# Editing a nanobody against a Pandoraea heavy metal transporter

A lone tyrosine supplies the only aromatic side chain at this site on a heavy metal transporter from Pandoraea. It sits on a leucine-rich helix, alongside strands and loops bearing both acidic and basic residues. Every structure and every effect on binding described here comes from computation rather than experiment.

Target sequence: MIGSRQKGYRSSGSPPDSPNLEPVGQLLKEYIMQVQVEGMSCGHCVKAVTRAITERDAAAKVNVDLGAGRVDVDSRLSPAEVTAAIADAGYTVKGTN

Starting nanobody (VHH): QVQLQESGGGVVGPGGSLRLACAFSGRIASTHVLAWFRQTPGEERDFVAAIRWGSGRTSYGDFVEGRFTITRDNAKNTVNLQMNFLKPEDTADYYCAAVRLGPHGEMIFYWGQGTQVTVSS

Predicted structure:
Amino acid sequence: MIGSRQKGYRSSGSPPDSPNLEPVGQLLKEYIMQVQVEGMSCGHCVKAVTRAITERDAAAKVNVDLGAGRVDVDSRLSPAEVTAAIADAGYTVKGTN
Amino acid sequence: QVQLQESGGGVVGPGGSLRLACAFSGRIASTHVLAWFRQTPGEERDFVAAIRWGSGRTSYGDFVEGRFTITRDNAKNTVNLQMNFLKPEDTADYYCAAVRLGPHGEMIFYWGQGTQVTVSS
């Protein structure tokens, strides 16, 4: 029986009866988003946008594609919060995906 | 399908430390949450700690009070739980889990087999 407990799993998604699943749910709800941003043409823009987001979520993963004008964000911040952070940094957000 | 195997459990005195490890086989997506739960006989599994695989953001159960640290190693496909200042009430079976959202927003769990931690004088 050791090492063969696959039988003890319901891999098709039966959650445990645990009173404290909220923390797991919160982590599952973090956003992966793509934001189109006008006017990013230089490394200073990359740093400014990145800092605007990481000041609000230090664990955020931010990638800026200058050629595409796109910011990729994996964060607990919602798309609205990310949009606001970029706008506060002085950039115009064209859209989110 | 993801398979998980815990290790590192054992017997330790109060105030001691143990380090649990959870090794995965299969693919873990950046959006997965990897978590530790614990269970005593006759009780429901209780949340200990979790980490989002991609971002590395963590969350801890209230009873942890800074004593435990969850970490991930993407290259080795492992998640570890460092447990310090262990108390008798930490005695339990500790389970690793990988969790994802299903198509209707439900949590889908993949569980390990568990490893026993015993804290006794």

Residues are numbered sequentially along each chain, not by an antibody scheme. At the start, binder Val33, Phe37, Phe47, Val99, Leu101 and Met107 cover the target's helical patch of Leu21, Val24, Leu27 and Leu28. Each round edits the incumbent, the best design so far.

## R57A

What happens when binder Arg57 in CDR2 shrinks to alanine? The modelled interaction gets weaker. The arginine lies against target Leu27 and Ala59 and forms salt bridges with target Glu30 and Asp57, though it also approaches the like-charged Arg76. Alanine cannot make those bridges, but the variant has no reliable pose in which to check the cause. The starting design stays.

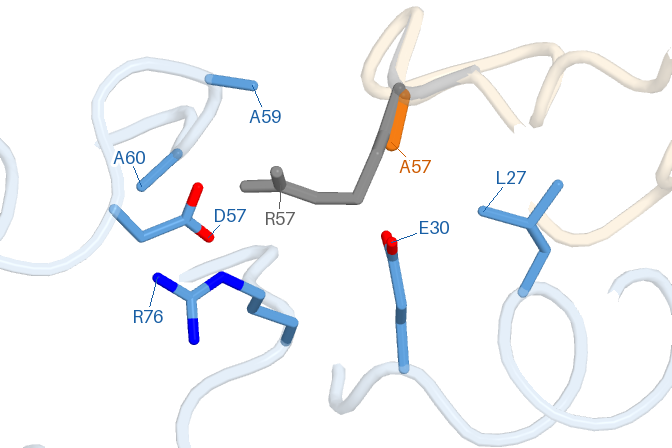
R57A laid onto the earlier pose, with the old side chain gray, the new one orange, and target residues including Leu27, Glu30, Asp57 and Arg76 blue. In every panel, a dashed line is a polar contact in that particular model; only those that persist from model to model count as bonds in the text.

## R27Y+A29S+L101W

How do tyrosine and serine in CDR1 fare alongside tryptophan in CDR3? The calculation disfavors the set, and it is dropped. Binder Arg27 and Ala29 have no lasting target contacts to lose, while Leu101 rests on target Leu28. The variant cannot be placed with confidence, so no single edit can be blamed.

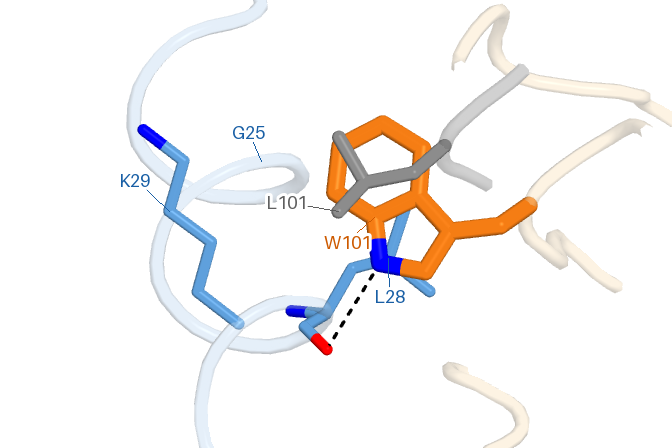
L101W beside target Gly25, Leu28 and Lys29.

## A29S+T31S+R57E

What if serines in CDR1 accompany a charge reversal in CDR2? The predicted effect is positive, and this becomes the incumbent. In a shifted pose, binder Ser29 hydrogen-bonds to target Asp74 and touches Ser75, where alanine had no steady partner. Binder position 31 trades packing on target Ile32 for side-chain and backbone hydrogen bonds to Asp74. Small hydroxyl groups plausibly suit that carboxylate.

Binder Glu57 keeps only the contact with target Leu27, and binder Arg52 loses its salt bridges to target Glu30 and Asp74. Meanwhile, binder Arg27 gains one to target Asp57. The credit belongs to the edits as a group.

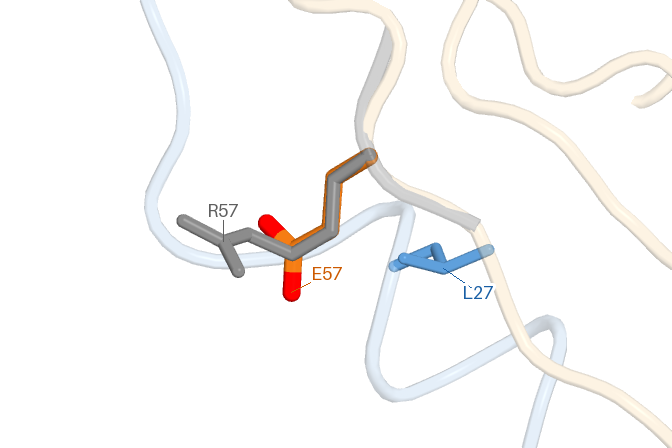
R57E beside target Leu27, with the old binder laid onto the new pose.

## S30V+R52W+T58F

How does the design respond to more hydrophobic side chains in CDR1 and CDR2? By the model it is far less likely to bind, so the incumbent stands. Binder Ser30 hydrogen-bonds to target Asp74 and the Ser75 backbone, binder Arg52 to the target's Leu27 backbone, and binder Thr58 has no steady partner. Valine lacks the hydroxyl and tryptophan may crowd the helix, but without a dependable pose these remain guesses.

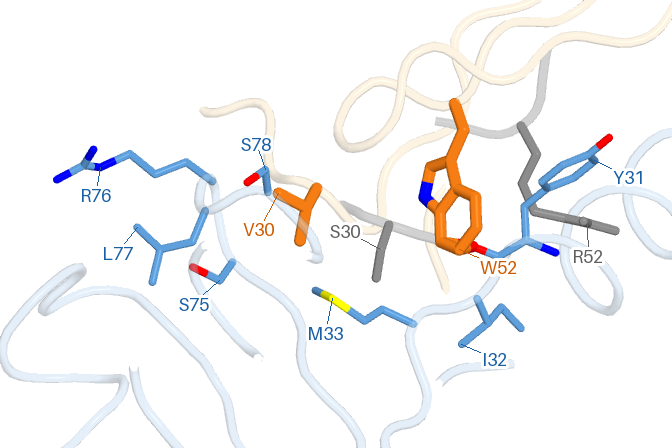
R52W and S30V with target residues including Tyr31, Ile32, Ser75 and Arg76.

## R27Y

What does tyrosine at binder position 27 do alone? The modelled interaction gets stronger, and the edit is carried forward. Arginine here forms a salt bridge with target Asp57 and contacts Ala59, but sits near the positive target Arg76. Tyrosine hydrogen-bonds to Asp57 and the Arg76 backbone while lying against Asp57, Ala59 and Arg76. A neutral, polar ring probably suits this patch of mixed charge because it engages the acid without repelling the base.

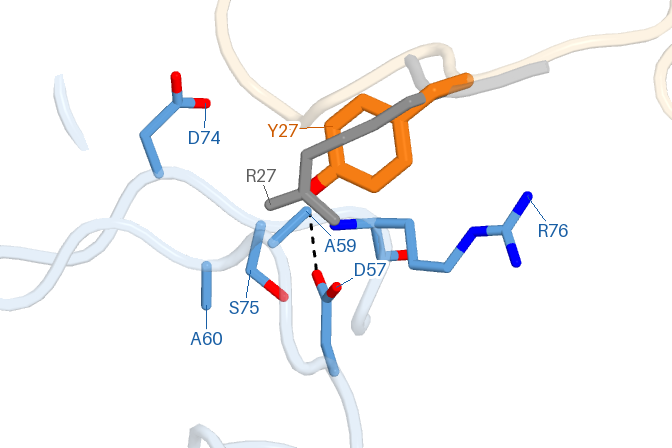
R27Y among target residues including Asp57, Ala59 and Arg76.

## L101W

And tryptophan by itself at binder position 101? It is expected to hurt and is set aside. Like leucine, it rests on target Leu28, and it adds a hydrogen bond to that residue's backbone. Elsewhere, binder Ser59 reaches target Leu27, but binder Met107 loses target Val24. In this pose, the larger ring may disturb neighboring CDR3 packing.

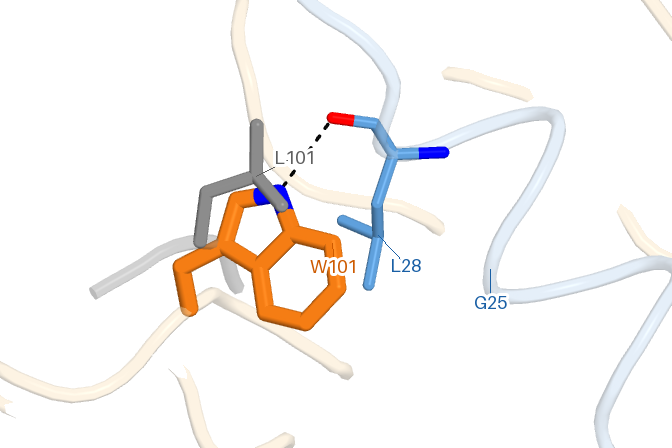
L101W next to target Gly25 and Leu28.

## Y27R+I28T+M107L

What follows from restoring binder Arg27 while changing Ile28 and Met107? The predicted effect is strongly negative, and nothing is kept. No trustworthy pose emerges. The edits remove the tyrosine favored earlier and alter a CDR3 methionine spanning target Leu21, Val24 and Leu28, whereas binder Ile28 only grazes target Arg76. The reversal likely contributes, though its share is unknown.

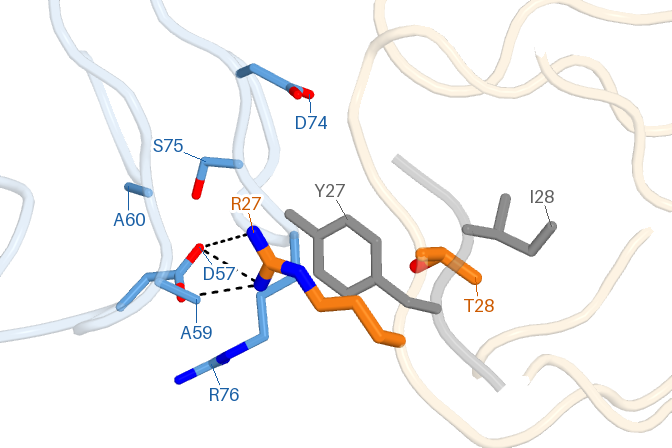
Y27R and I28T near target Asp57, Ala59 and Arg76.

## S31R+I51R+Y110R

How does an added arginine in each CDR fare? The calculation disfavors this variant, leaving the incumbent in place. Binder Arg31 replaces serine's hydrogen bonds to target Asp74 with a salt bridge. Binder position 51 still only brushes target Leu27, and position 110 remains unengaged. The pose moves, and binder Met107 loses target Val24. A new salt bridge evidently need not improve the interface as a whole.

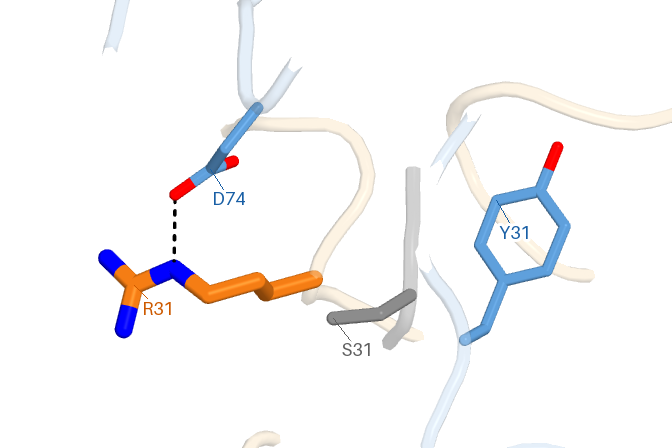
S31R with target Tyr31 and Asp74.

## R52V

What if binder Arg52 in CDR2 becomes valine? The modelled interaction weakens, so arginine stays. Valine preserves the packing against target Leu27 and Tyr31, but its side chain cannot hydrogen-bond to the Leu27 backbone. Binder Ser55 also loses target Tyr31, while binder Glu57 gains it. In this setting, the losses seem to outweigh the gains.

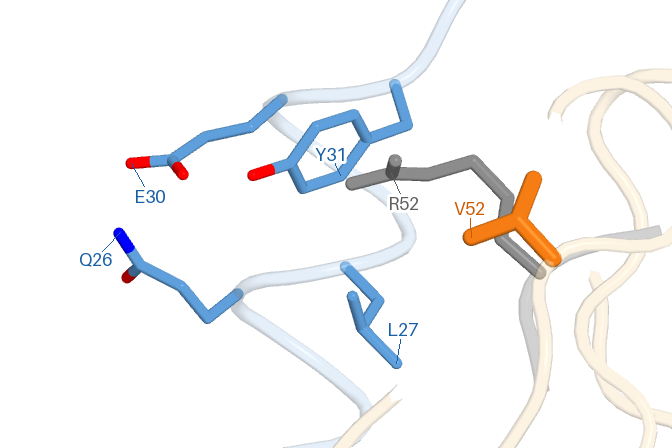
R52V beside target Gln26, Leu27, Glu30 and Tyr31.

## Y27F+L101M+F109Y

What comes of conservative swaps in CDR1 and CDR3? Together they are expected to hurt badly, and they are discarded. Phenylalanine lacks the hydroxyl that binder Tyr27 can offer target Asp57. The other edits alter binder Leu101, on target Leu28, and binder Phe109, on target Pro15 and Pro16. With the variant's placement uncertain, the missing hydroxyl is only one possible cause.

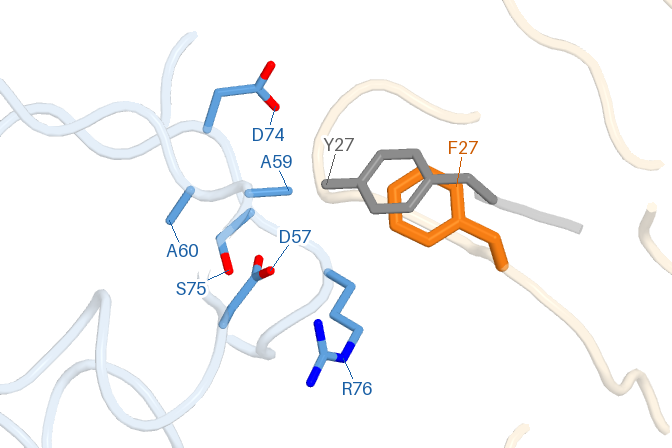
Y27F near target Asp57, Ala59 and Arg76.

## S55I

How does isoleucine compare with serine at binder position 55 in CDR2? By the model, binding becomes much less likely, and serine is retained. Serine lies against target Tyr31, whereas isoleucine meets the target's terminal Asn97 in a shifted pose. Binder Arg52 also stops packing against target Leu27. There may be too little room beside Tyr31 for a branched side chain.

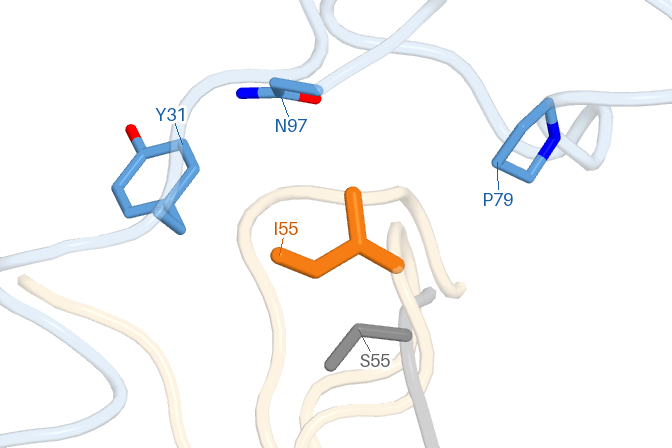
S55I with target Tyr31, Pro79 and Asn97.

## R52L+G54K+S55G

What does a broader rewrite of CDR2 do? It is heavily disfavored by the calculation and goes no further. Binder Leu52 keeps target Tyr31 but loses Leu27, and binder Gly55 gives up serine's contact with Tyr31. Binder Lys54 hydrogen-bonds to the target's Arg76 backbone, where glycine only skimmed target Tyr31 and Pro79. As the pose shifts, binder Ser30 loses its hydrogen bond to target Asp74. A looser fit of CDR2 against the helix may be part of the cost.

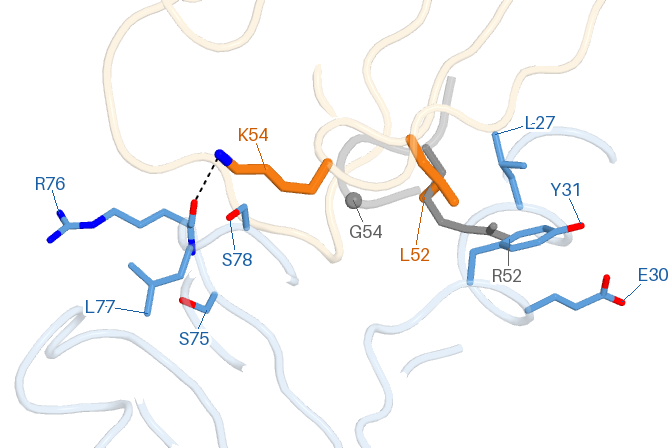
R52L and G54K with target residues including Leu27, Tyr31 and Arg76.

## I108E

What happens when binder Ile108 in CDR3 becomes glutamate? The predicted effect is about neutral, and the incumbent stays. Neither side chain holds a steady contact with the target, which probably explains the indifference.

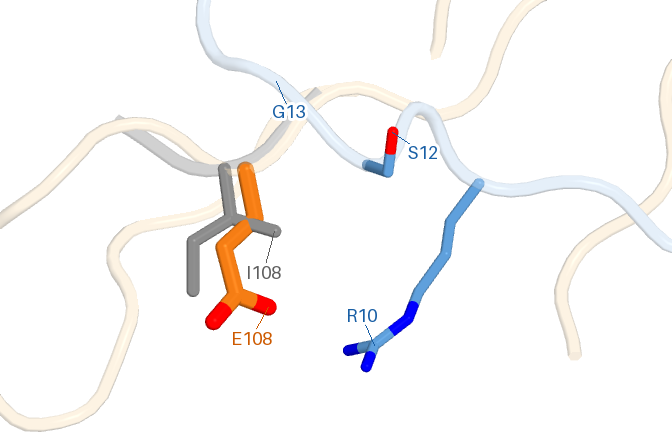
I108E with target Arg10, Ser12 and Gly13.

## L101E

And glutamate in place of binder Leu101? The modelled interaction is essentially unchanged, so leucine remains. Packing against target Leu28 dwindles to a glancing touch, suggesting that this leucine contributes little in the current pose.

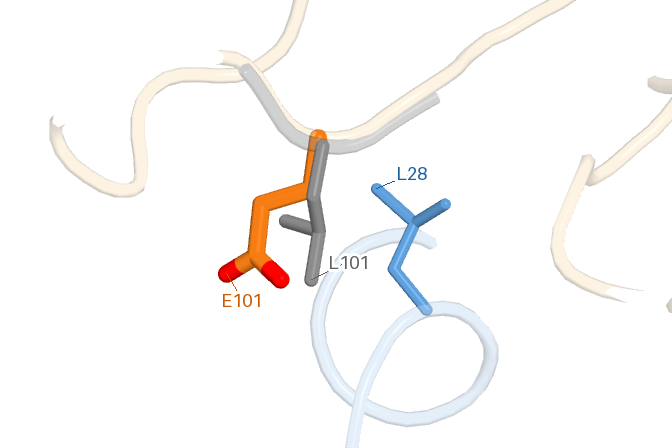
L101E beside target Leu28.

## V33I

What does an extra carbon do at binder Val33 in CDR1? The edit is expected to hurt and is not kept. Isoleucine retains target Leu27 and Leu28 and adds Val24, while the pose moves and binder Glu44 meets target Pro19. These added contacts do not explain the decline.

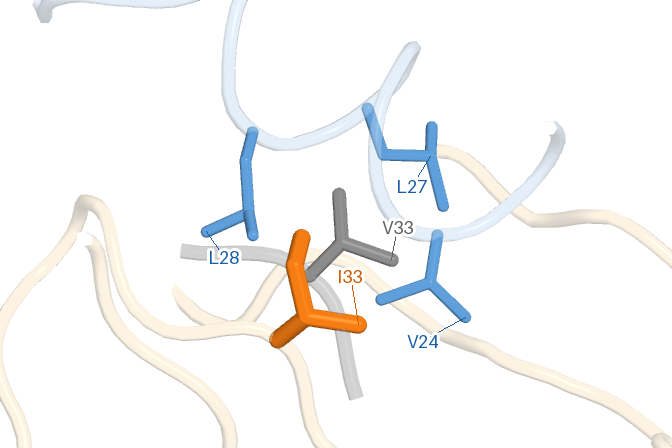
V33I against target Val24, Leu27 and Leu28.

## G26W+E57M+L101S

How do tryptophan in CDR1, methionine in CDR2 and serine in CDR3 combine? The modelled interaction gets much weaker, and the incumbent holds. Beforehand, binder Gly26 grazes target Arg76, binder Glu57 touches target Leu27 near the like-charged Glu30, and binder Leu101 meets target Leu28. Replacing glycine could restrict CDR1, but there is no credible pose, and the edits cannot be separated.

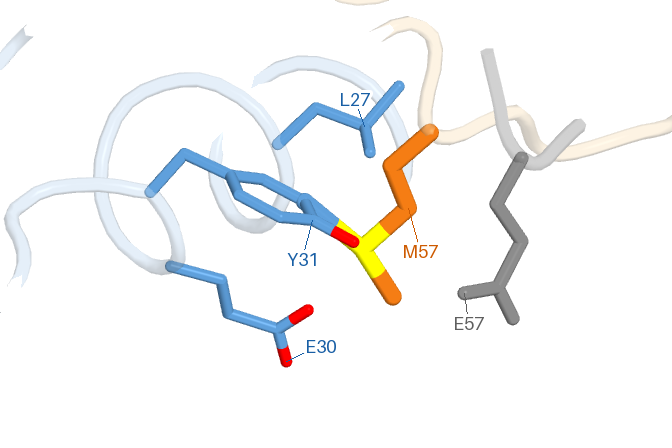
E57M near target Leu27, Glu30 and Tyr31.

## R52V+L101W+I108E

What happens when these edits, each already tried singly, arrive together? The predicted effect is strongly positive, making this the incumbent. The pose shifts, and binder Trp101 extends beyond leucine's contact with target Leu28 to reach Ile32, Lys61, Asn63, Asp72 and Asp74. Binder Glu108, at a previously idle position, forms a salt bridge with target Lys61. Binder Val52 keeps target Leu27 and Tyr31 without arginine's hydrogen bond.

CDR1 resettles too: the backbones of binder Gly26 and Ile28 hydrogen-bond to target Arg76, and binder Ser31 meets target Ile32, while binder Ser30 loses bonds to target Asp74 and Ser75.

Alone, R52V and L101W are disfavored and I108E is neutral, so the gain depends on combining edits. Perhaps releasing the arginine's hold permits a pose in which tryptophan and glutamate both reach the target's strands.

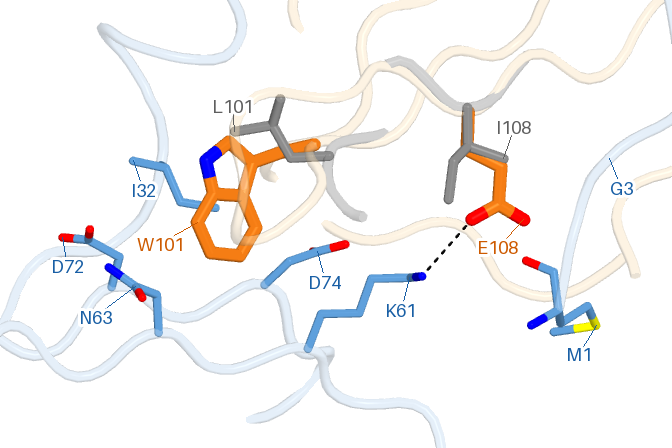
L101W and I108E with target residues including Ile32, Lys61, Asn63, Asp72 and Asp74, the old binder laid onto the new pose.

## S29Q

What if binder Ser29 in CDR1 lengthens to glutamine? The calculation sharply disfavors it, and serine stays. Serine hydrogen-bonds to target Asp74. Glutamine can also donate hydrogen bonds, so its length may be the problem, although no reliable pose is available to confirm this.

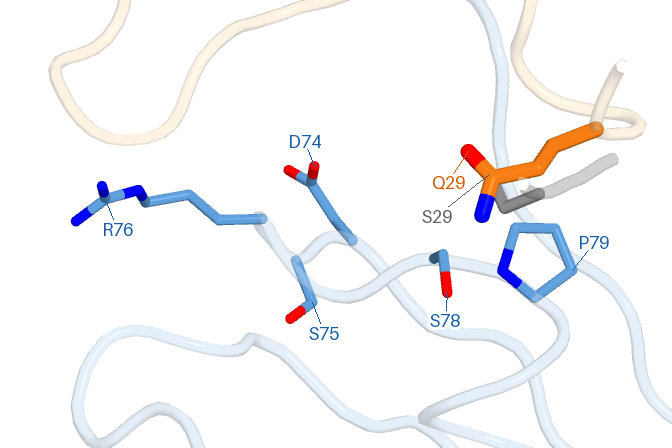
S29Q near target Asp74, Ser75 and Arg76.

## The final design

The best design overall carries R27Y+A29S+T31S+R52V+R57E+L101W+I108E. Its modelled interaction is far stronger than that of the starting nanobody, and its interface is predicted with confidence.

Final sequence: QVQLQESGGGVVGPGGSLRLACAFSGYISSSHVLAWFRQTPGEERDFVAAIVWGSGETSYGDFVEGRFTITRDNAKNTVNLQMNFLKPEDTADYYCAAVRWGPHGEMEFYWGQGTQVTVSS

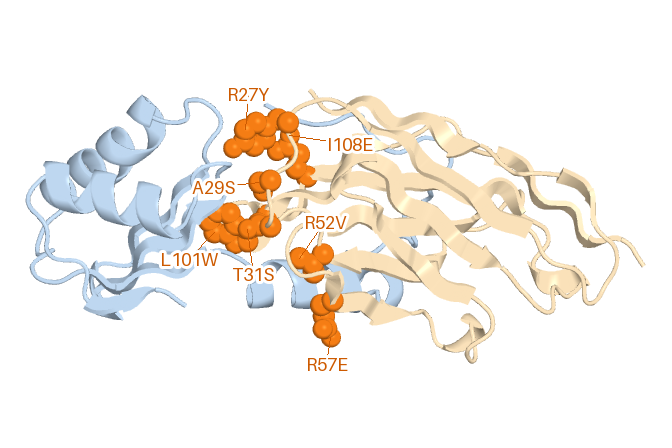
The whole final complex, with the target pale blue, the binder pale orange, and side chains that differ from the start as orange spheres.

## What this target wants from a binder

The predictions favor a hydrophobic cover for the target's Leu21, Val24, Leu27 and Leu28, supplied by binder Val33, Phe37, Phe47, Val99, Met107 and Phe109. Target Tyr31 is met by the binder's compact Val52 and Ser55, together with Glu57.

In CDR1, they favor tyrosine at position 27, between target Asp57 and Arg76, and a small hydrogen-bond donor at position 29, facing target Asp74. In CDR3, they favor a broad aromatic at 101 and an acid at 108, paired with target Lys61, but that benefit appears only when both accompany Val52.

The calculation argues against enlarging binder Ser29 to glutamine, or Val33 or Ser55 to isoleucine, and against returning a positive charge to position 27 beside target Arg76. It also cautions against dismissing an edit on its solo result, since a side chain disfavored in one pose can belong to a favored combination in another.